Tuning a minibinder against a DUF4132 protein

A tryptophan on a loop of the target, a DUF4132 domain-containing protein from Oscillospiraceae, meets both helices of a 68-residue minibinder. The structures and binding outcomes here are all computed predictions, with no affinity measurements behind them.

Target: MRIREDRRPTLASWPKRMYEWSEVPTLFQPALTVWHAAGMPPGNITFIPRIHQYSGAPEYATAWFGKEVCLQRLADGKLDVWRIRPGDVAQIGYAIQLLKCTVTVWLKDGTQTSFSYNKTKEDQLYPILSLLLGQPADRQPPLQHPDTPALAQLQKESYAMHYTALLAYRFGTQILDHLFLRGKNRNLLYLLQRRPDPECFCAITDAGPVCIINDYYGTAALYVPKAYPCSLQVKPLPHGTHSGLYLHTLTDEESLYFRLLPGQEALASAFTSRWFSQH

Starting binder: MEERYLIESLESTINYLERQVRSAQEHVKLVGGNVSLRDARFILLHLSAVASQIVIILEELIKEREKK

Modelled complex:
Amino acid sequence: MRIREDRRPTLASWPKRMYEWSEVPTLFQPALTVWHAAGMPPGNITFIPRIHQYSGAPEYATAWFGKEVCLQRLADGKLDVWRIRPGDVAQIGYAIQLLKCTVTVWLKDGTQTSFSYNKTKEDQLYPILSLLLGQPADRQPPLQHPDTPALAQLQKESYAMHYTALLAYRFGTQILDHLFLRGKNRNLLYLLQRRPDPECFCAITDAGPVCIINDYYGTAALYVPKAYPCSLQVKPLPHGTHSGLYLHTLTDEESLYFRLLPGQEALASAFTSRWFSQH
Amino acid sequence: MEERYLIESLESTINYLERQVRSAQEHVKLVGGNVSLRDARFILLHLSAVASQIVIILEELIKEREKK
């Protein structure tokens, strides 16, 4: 009897840290053999099973040794392997939709890769996430903001964005300057009136800029290491009469943007001027 | 699916839920119970999604134990 389905347990792509080498799925072992022989603990390896029973859905293996990360993706019978050293990363995208997280890594050589997982088990990936963000593998994501007066007003204005802004502290240890904007929903959701307006939080951190957009459906964050060129600009939207706040990098022409309301253009322009004076 | 993996997933998801509830409780205290509808919606949607994942894990754990 021919079996077409992958029978491994696949409950929403929960990351599973390995206890022993033999637990590593066979197809992912060859890329890790040198590290295994060099003494990499099995606990540095995290397997991410496919999210559904469909054979075409991707699954992943992540591993680290020293400061280097190995990311592997298996989809449609094809295995792709990336080895990421300190300084290889041009930018990191982090997207959350409910419990689904997607991390996208853009490398300075123009290539990119991504992996997705269930957020409730994200702790299994903290060393990988930290190393990709240029932080030590043992760094823990902060659970609370440092006591900073700069963010005290944000806490009162938007719990959701104040909570989400913790993502900046995965990257930098200090938020040196920030811009918070609340936008306006403009799509066909007028009839749903209950949807919260989108929000934008742009931060200058000691590790580099972080731009975060949060709306009803999810969060998108973009991290750019301090040494990598980027610009933040206010410019006209492609389709219209409004302006947008755009973060541009050399590797991604379709960078993060946020639609500005009338009256916000001056505030955003002042922030982009402060941004340029610091970079 | 291995029972160990399911038990670990359950524990991790419950701990995640507890952290999110604690964060929400601290906000409620900070604003003196005057939580905006915007923030209440964010909190409740997030907590509801996590609770649903716990149900899914428990259902799979029951199935796994019934094989034995």
């Amino acid at each position: 009897m021919r079996i077409r389905e992958d029978r491994r347990p696949t409950l929403a792509s929960w990351p599973k840290r390995m206890y022993e080498w033999s637990e590593v799925p066979t197809l992912f072992q060859p890329a890790l053999t040198v590290w295994h022989a060099a003494g990499m603990p099995p606990g540095n390896i995290t397997f991410i099973p496919r999210i559904h029973q469909y054979s075409g859905a991707p699954e992943y293996a992540t591993a680290w040794f020293g400061k280097e990360v190995c990311l592997q993706r298996l989809a449609d019978g094809k295995l792709d392997v990336w080895r990421i050293r300190p300084g290889d990363v041009a930018q990191i995208g982090y997207a959350i939709q409910l419990l689904k997280c997607t991390v996208t890594v853009w490398l300075k050589d123009g290539t990119q890769t991504s992996f997705s997982y269930n957020k409730t088990k994200e702790d299994q990936l903290y060393p990988i996430l930290s190393l990709l963000l240029g932080q030590p593998a043992d760094r823990q994501p902060p659970l609370q903001h440092p006591d900073t007066p700069a963010l005290a007003q944000l806490q009162k204005e938007s719990y959701a964005m104040h909570y989400t802004a913790l993502l900046a502290y995965r990257f930098g240890t200090q938020i040196l300057d920030h811009l918070f904007l609340r936008g306006k929903n403009r799509n066909l959701l007028y009839l749903l009136q209950r949807r919260p307006d989108p929000e934008c939080f742009c931060a200058i951190t000691d590790a580099g800029p972080v731009c975060i957009i949060n709306d009803y459906y999810g969060t998108a964050a973009l991290y750019v290491p301090k040494a990598y060129p980027c610009s933040l600009q206010v410019k006209p939207l492609p389709h219209g009469t409004h302006s947008g706040l755009y973060l541009h990098t050399l590797t991604d022409e379709e960078s993060l943007y946020f639609r500005l309301l009338p009256g916000q253009e001056a505030l955003a322009s002042a922030f982009t001027s402060r941004w340029f004076s610091q970079h | 699916m291995e029972e160990r993996y399911l038990i670990e997933s359950l524990e991790s998801t419950i701990n995640y839920l507890e952290r999110q509830v604690r964060s929400a409780q601290e906000h409620v205290k900070l604003v003196g119970g005057n939580v905006s509808l915007r923030d209440a919606r964010f909190i409740l949607l997030h907590l509801s999604a996590v609770a649903s994942q716990i149900v899914i894990i428990l259902e799979e754990l029951i199935k796994e134990r019934e094989k034995k």

That tryptophan is the target's Trp14. Each mutant makes substitutions in the best binder so far, the incumbent, and is compared with it.

1. The binder's Arg41 grazes target Arg194 and Pro196, Ile43 rests on target Tyr159, and Glu60 on target Leu11. Its Gln53 lies against target Trp14 and Leu99 and hydrogen-bonds to Asn118. Does changing Arg41 to Glu, Ile43 to Gly, Gln53 to Phe and Glu60 to Tyr reduce affinity? Yes, predicted affinity decreases, and the starting binder stays. No reliable complex emerges, though glycine may loosen the helix and phenylalanine cannot supply glutamine's hydrogen bond.

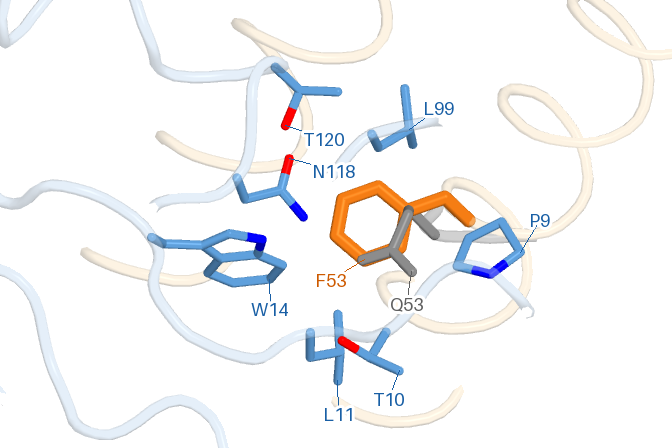
Gln53 to Phe near target Trp14, Leu99 and Asn118, with the old side chain gray, the new one orange and target residues blue. These views use one predicted model apiece and draw its polar contacts as dashes; some don't hold up in repeat predictions, and the text doesn't count them.

2. Binder Tyr5 lies against target Trp14 and Lys16, bonding to the tryptophan's backbone, while binder Asp39 bonds to the backbone of target Tyr159 and Ala160. Suppose Tyr5 to Asp and Asp39 to Leu are introduced: what happens to binding? It probably weakens greatly, so both are dropped. The binder's placement is uncertain, but aspartate lacks tyrosine's broad surface, and leucine's side chain cannot hydrogen-bond.

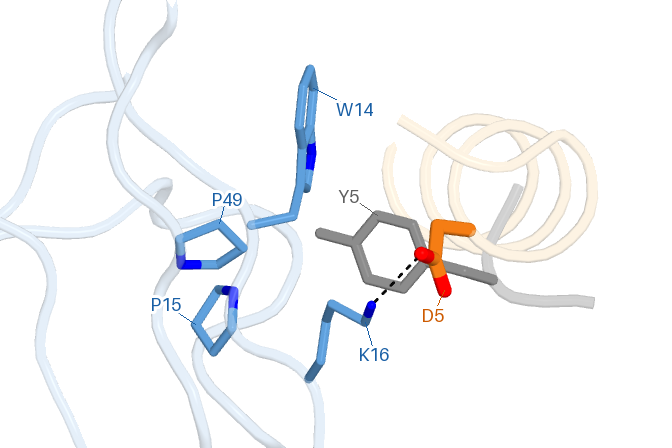
Tyr5 to Asp beside target Trp14, Pro15 and Lys16.

3. Is binding lost with Tyr5 to His alone, replacing the ring that meets target Trp14 and Lys16? No, predicted binding improves, and this mutant becomes the incumbent. Histidine keeps the Lys16 contact and gives up Trp14, while its backbone and binder Ser9 gain hydrogen bonds to target Lys121. The smaller ring may let the helix settle differently, although binder Asp39 loses its bond to target Ala160.

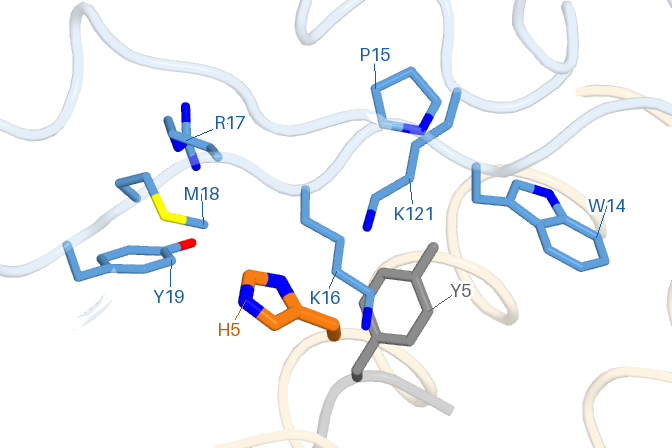
Tyr5 to His among target Trp14, Lys16 and Lys121.

4. Binder His46 rests against target Tyr163. More lightly, binder Ala24 meets target Tyr159, Arg41 the target loop from Gln193 to Pro196, and Leu45 target Arg7 and Leu98. Are Ala24 to Glu, Arg41 to Ala, Leu45 to Phe and His46 to Tyr bad news for binding? Yes, the prediction is very bad news, and none is kept. With no dependable structure, crowding by the larger side chains is only a guess.

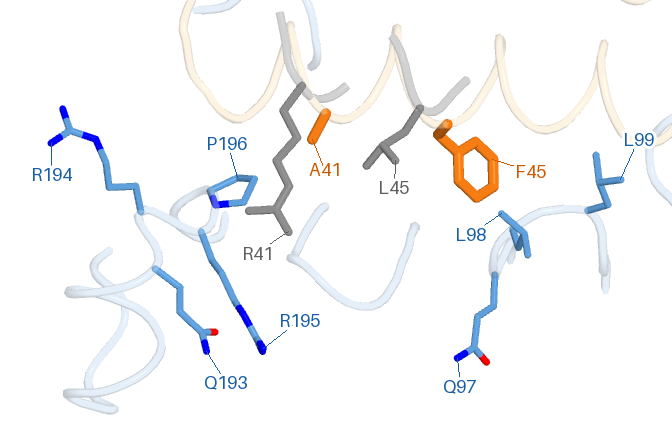
Arg41 to Ala and Leu45 to Phe near target Leu98, Arg194 and Pro196.

5. Binder Glu8 touches and hydrogen-bonds to target Tyr19 and forms a salt bridge with target Lys121. What would you predict for target engagement after Glu8 to Tyr? Probably weaker engagement, so glutamate stays. The tyrosine bonds to target Asp123 and Gln124 instead, and binder Thr13 trades target Thr120 for Lys121. These and other new polar contacts apparently fail to make up for the lost charge pair and its surrounding hydrogen bonds.

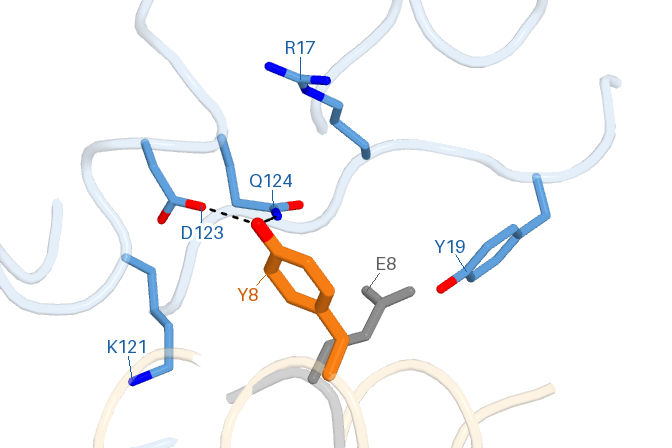
Glu8 to Tyr among target Tyr19, Lys121, Asp123 and Gln124.

6. Like Glu8, binder Ser12 touches target Lys121, while Gln20 bonds to target Tyr163 and Leu30 leans on target Gln155 and Lys156. Do Glu8 to Tyr, Ser12 to Lys, Gln20 to Phe and Leu30 to Ser damage binding? They do; modelled binding suffers badly, and the incumbent holds. Tyr8 again reaches target Asp123 and Gln124, and Lys12 pairs with that aspartate. However, Phe20 touches Tyr163 without a hydrogen bond and Ser30 only brushes Lys156, losses that may compound the cost of Tyr8.

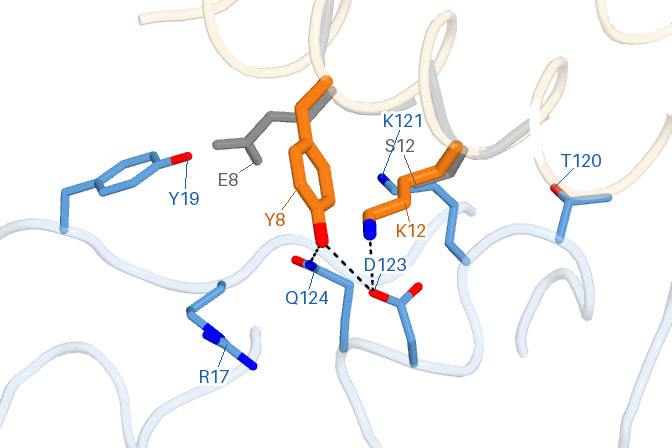
Glu8 to Tyr and Ser12 to Lys near target Lys121, Asp123 and Gln124.

7. Binder His27 sits against target Tyr159, and Gln53 contacts target Trp14, Leu99 and Asn118. Does changing His27 to Asp and Gln53 to Leu reduce affinity? Yes, computed affinity falls sharply, and neither is retained. The mutant cannot be placed reliably; losing histidine's ring, glutamine's hydrogen-bonding amide or both could be responsible.

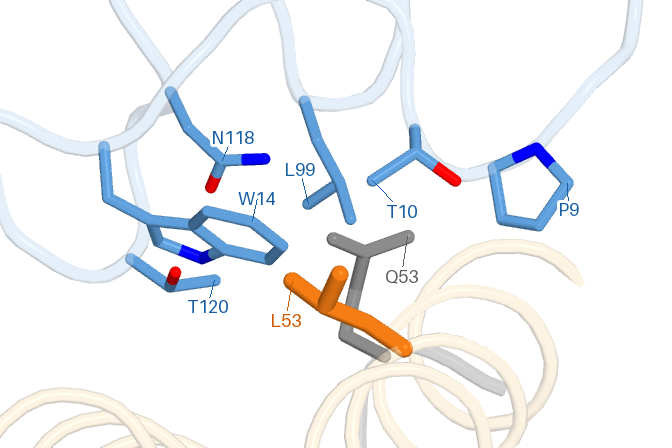
Gln53 to Leu beside target Trp14, Leu99 and Asn118.

8. Binder Ser12 touches target Lys121, binder Ser23 and Asp39 bond to target Tyr159, and binder Val31 has no lasting partner. Suppose Ser12 to Tyr, Ser23 to Leu, Val31 to Trp and Asp39 to Ser come together: what happens? Binding probably becomes much weaker, so the set is discarded. No clear arrangement is predicted, but disturbed hydrogen bonding around Tyr159 is one plausible cause.

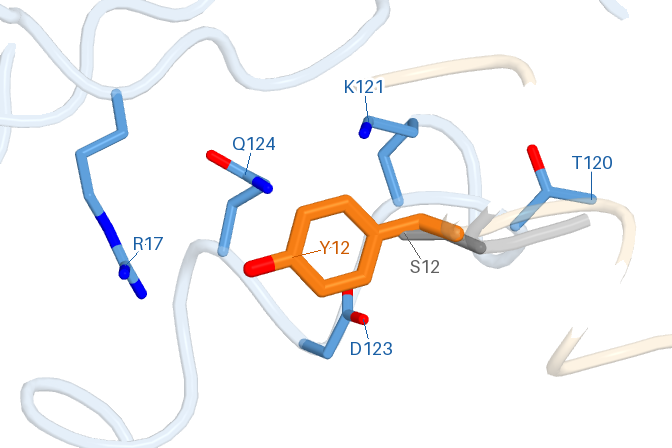
Ser12 to Tyr near target Thr120, Lys121 and Asp123.

9. Is binding lost with Ile57 to Tyr, where the isoleucine nestles against target Trp14? Yes, predicted binding declines, and isoleucine remains. The tyrosine still touches Trp14 and adds a hydrogen bond to target Thr120, but binder Tyr16 loses its contact with that threonine. A bulky ring here may disturb neighbouring packing by more than its new bond is worth.

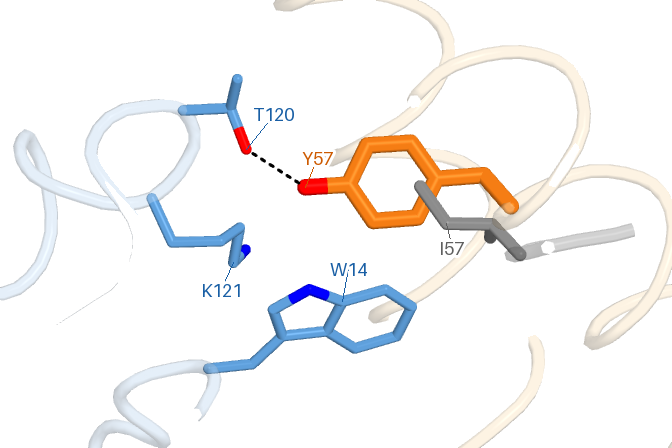
Ile57 to Tyr beside target Trp14 and Thr120.

10. Binder Asp39 holds the backbone of target Tyr159, and Ile57 meets target Trp14. Is pairing Asp39 to Trp with Ile57 to Tyr bad news? Yes, expected binding is far poorer, and the incumbent stands. There is no trustworthy structure, but Tyr57 alone costs less, which implicates Trp39. Its large ring probably suits a close approach to the target backbone poorly.

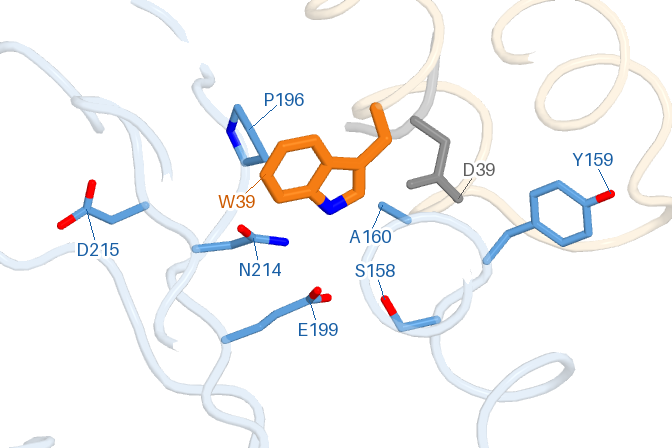
Asp39 to Trp near target Ser158, Tyr159 and Ala160.

11. Binder Thr13 touches and hydrogen-bonds to target Thr120, while Ile57 rests on target Trp14. What follows for engagement from Thr13 to Asn and Ile57 to Val? Probably stronger engagement, and both join His5 in the new incumbent. Each keeps its predecessor's contacts, while binder Asp39 regains target Ala160 and binder Ala49 reaches target Leu98. The helices may seat better, though neither substitution can be credited separately.

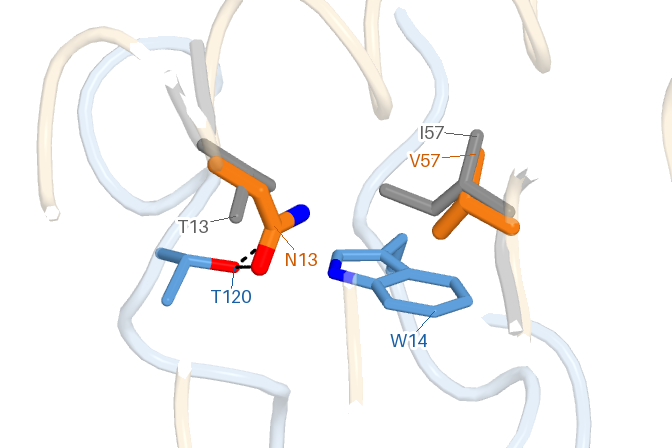
Thr13 to Asn and Ile57 to Val beside target Trp14 and Thr120.

12. Binder His5 meets target Lys16 and Tyr19, Arg19 target Leu143, and Leu30 target Gln155, while His46 skims target Leu98. Do His5 to Trp, Arg19 to Asp, Leu30 to Ala and His46 to Asn damage binding? They do; predicted binding suffers, and none carries forward. Trp5 lies against target Lys16 and Met18, but the shortened side chains make little or no contact, and binder Glu8 loses its salt bridge. The thinner interface may explain the decline.

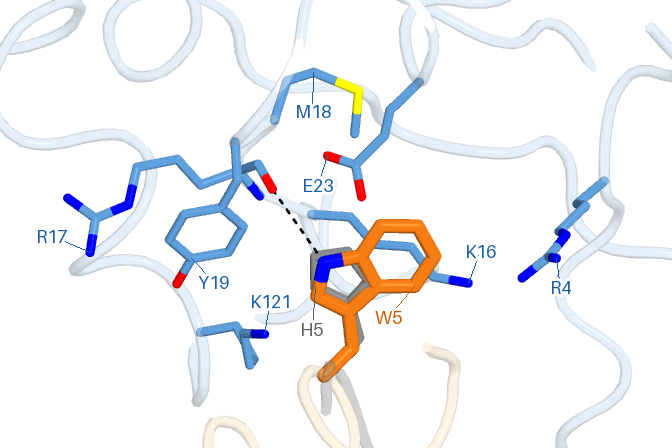
His5 to Trp among target Lys16, Met18 and Tyr19.

13. Binder Gln53 now touches target Pro9, Trp14 and Leu99 and bonds to target Asn118 and Thr120. Does Gln53 to Asn reduce affinity? No, predicted affinity seems about steady, and the incumbent keeps its place. The shorter amide retains only the Trp14 contact, so the contacts do not explain why it fares as well.

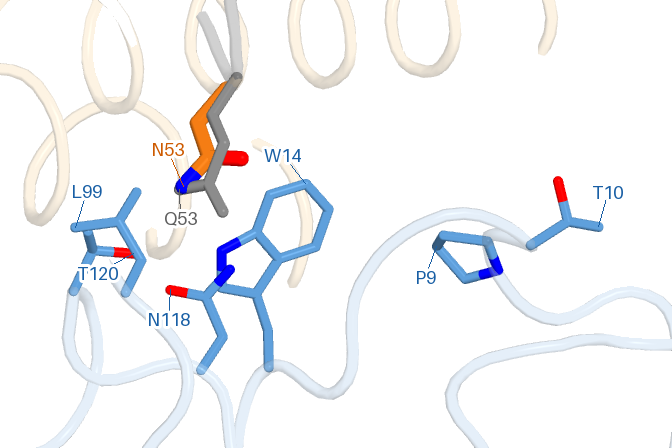
Gln53 to Asn near target Trp14, Leu99, Asn118 and Thr120.

14. Binder Asn13 bonds to target Thr120, and His27 leans on target Tyr159. Suppose Asn13 to Phe and His27 to Ile are introduced: how does binding respond? It probably weakens severely, so both are left behind. The bound geometry is unresolved, but phenylalanine may crowd a polar spot, and branched isoleucine may fit Tyr159 less well than a flat ring.

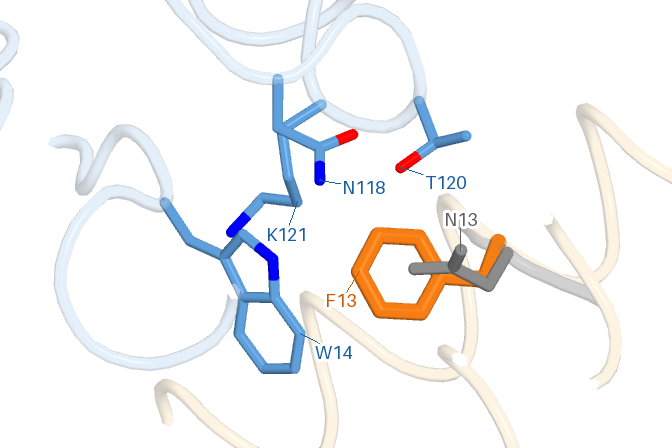
Asn13 to Phe beside target Trp14, Thr120 and Lys121.

15. Binder His5 contacts target Lys16 and Tyr19, and Ala49 tucks against target Leu98 and Leu99. Is binding lost with His5 to Arg and Ala49 to Gln? Yes, modelled binding declines steeply, leaving the incumbent unchanged. Arg5 pairs with target Glu23 and bonds to the backbone of target Arg17, yet binder Glu8 and Ser12 lose their hold on target Lys121. Gln49 keeps only Leu99. The disrupted lysine contacts, or a longer polar group beside the leucines, could be to blame.

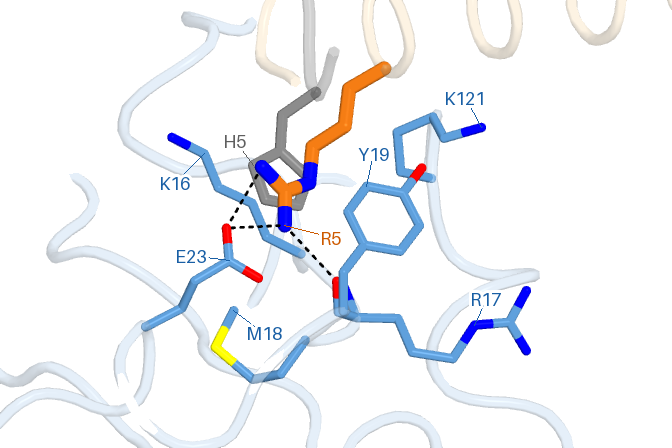
His5 to Arg among target Arg17, Tyr19 and Glu23.

16. Binder Tyr16 contacts target Leu99, Lys119 and Thr120, and Leu30 meets target Gln155. Binder Asp39 bonds to target Tyr159 and Ala160, and Gln53 to target Asn118 and Thr120. Are Tyr16 to Leu, Leu30 to Phe, Asp39 to Pro and Gln53 to Met bad news? Yes, predicted binding is much worse, and all are dropped. No convincing complex forms, perhaps because hydrogen-bonding groups disappear and proline can strain a helix.

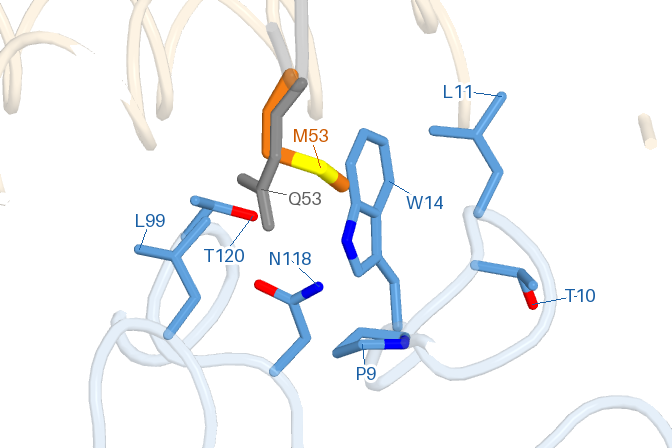
Gln53 to Met near target Trp14, Asn118 and Thr120.

17. Binder His5 touches target Lys16 and Tyr19, and Ser12 target Lys121. Binder Asn13 and Gln53 both bond to target Thr120, with the glutamine also reaching Pro9, Trp14, Leu99 and Asn118. What would you predict for His5 to Tyr, Ser12 to Ala, Asn13 to Thr and Gln53 to Asn? Probably stronger engagement, making this the incumbent. Tyr5 and Thr13 both hydrogen-bond to target Trp14, Ala12 keeps the Lys121 contact, and Asn53 now bonds to Asn118. A closer fit around the tryptophan may underlie the gain, which belongs to the combination.

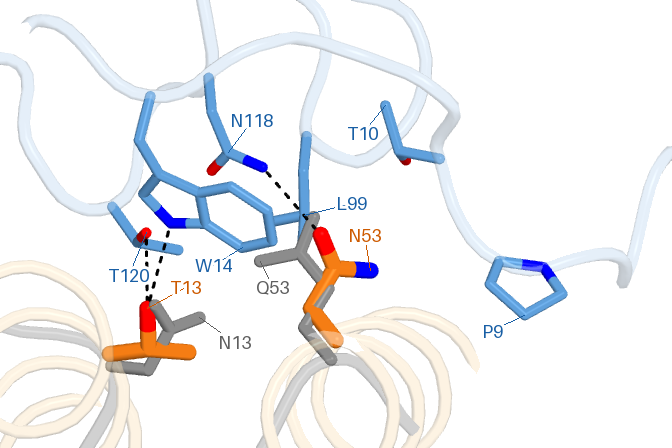
Gln53 to Asn and Asn13 to Thr around target Trp14, Asn118 and Thr120.

This last mutant is the best overall, with far better predicted binding than the start. Tyr5 and Thr13 have returned, so its net substitutions are Ser12 to Ala, Gln53 to Asn and Ile57 to Val.

Final binder: MEERYLIESLEATINYLERQVRSAQEHVKLVGGNVSLRDARFILLHLSAVASNIVIVLEELIKEREKK

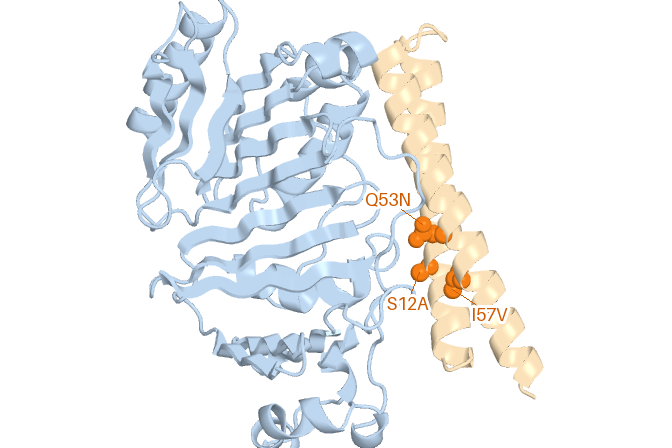
The whole final complex, with the target pale blue, the binder pale orange and side chains that differ from the start as orange spheres.

Around the target's Trp14, the predictions favor a modest ring at binder position 5 (tyrosine or histidine, depending on its neighbours), a small hydrogen-bonding residue at 13, an amide at 53 and a compact aliphatic side chain at 57. Nearby, they favor glutamate at 8 for target Tyr19, a small residue at 12 against target Lys121, and alanine at 49 against target Leu98 and Leu99.

Around the target's Tyr159 and Tyr163, the favored binders keep hydrogen bonds from Gln20, Ser23 and Asp39, with packing from His27, Phe42 and Ile43. Their Tyr16 lies along target Lys119 and Thr120, and their Arg38 pairs with target Glu199. These positions change only in groups or not at all, so their individual importance is less certain.

The predictions disfavor tyrosine at binder positions 8 and 57, tryptophan at 39, and combinations that replace hydrogen-bonding side chains with hydrophobic ones. They also caution against gaining a new hydrogen bond or salt bridge at the expense of contacts already in place.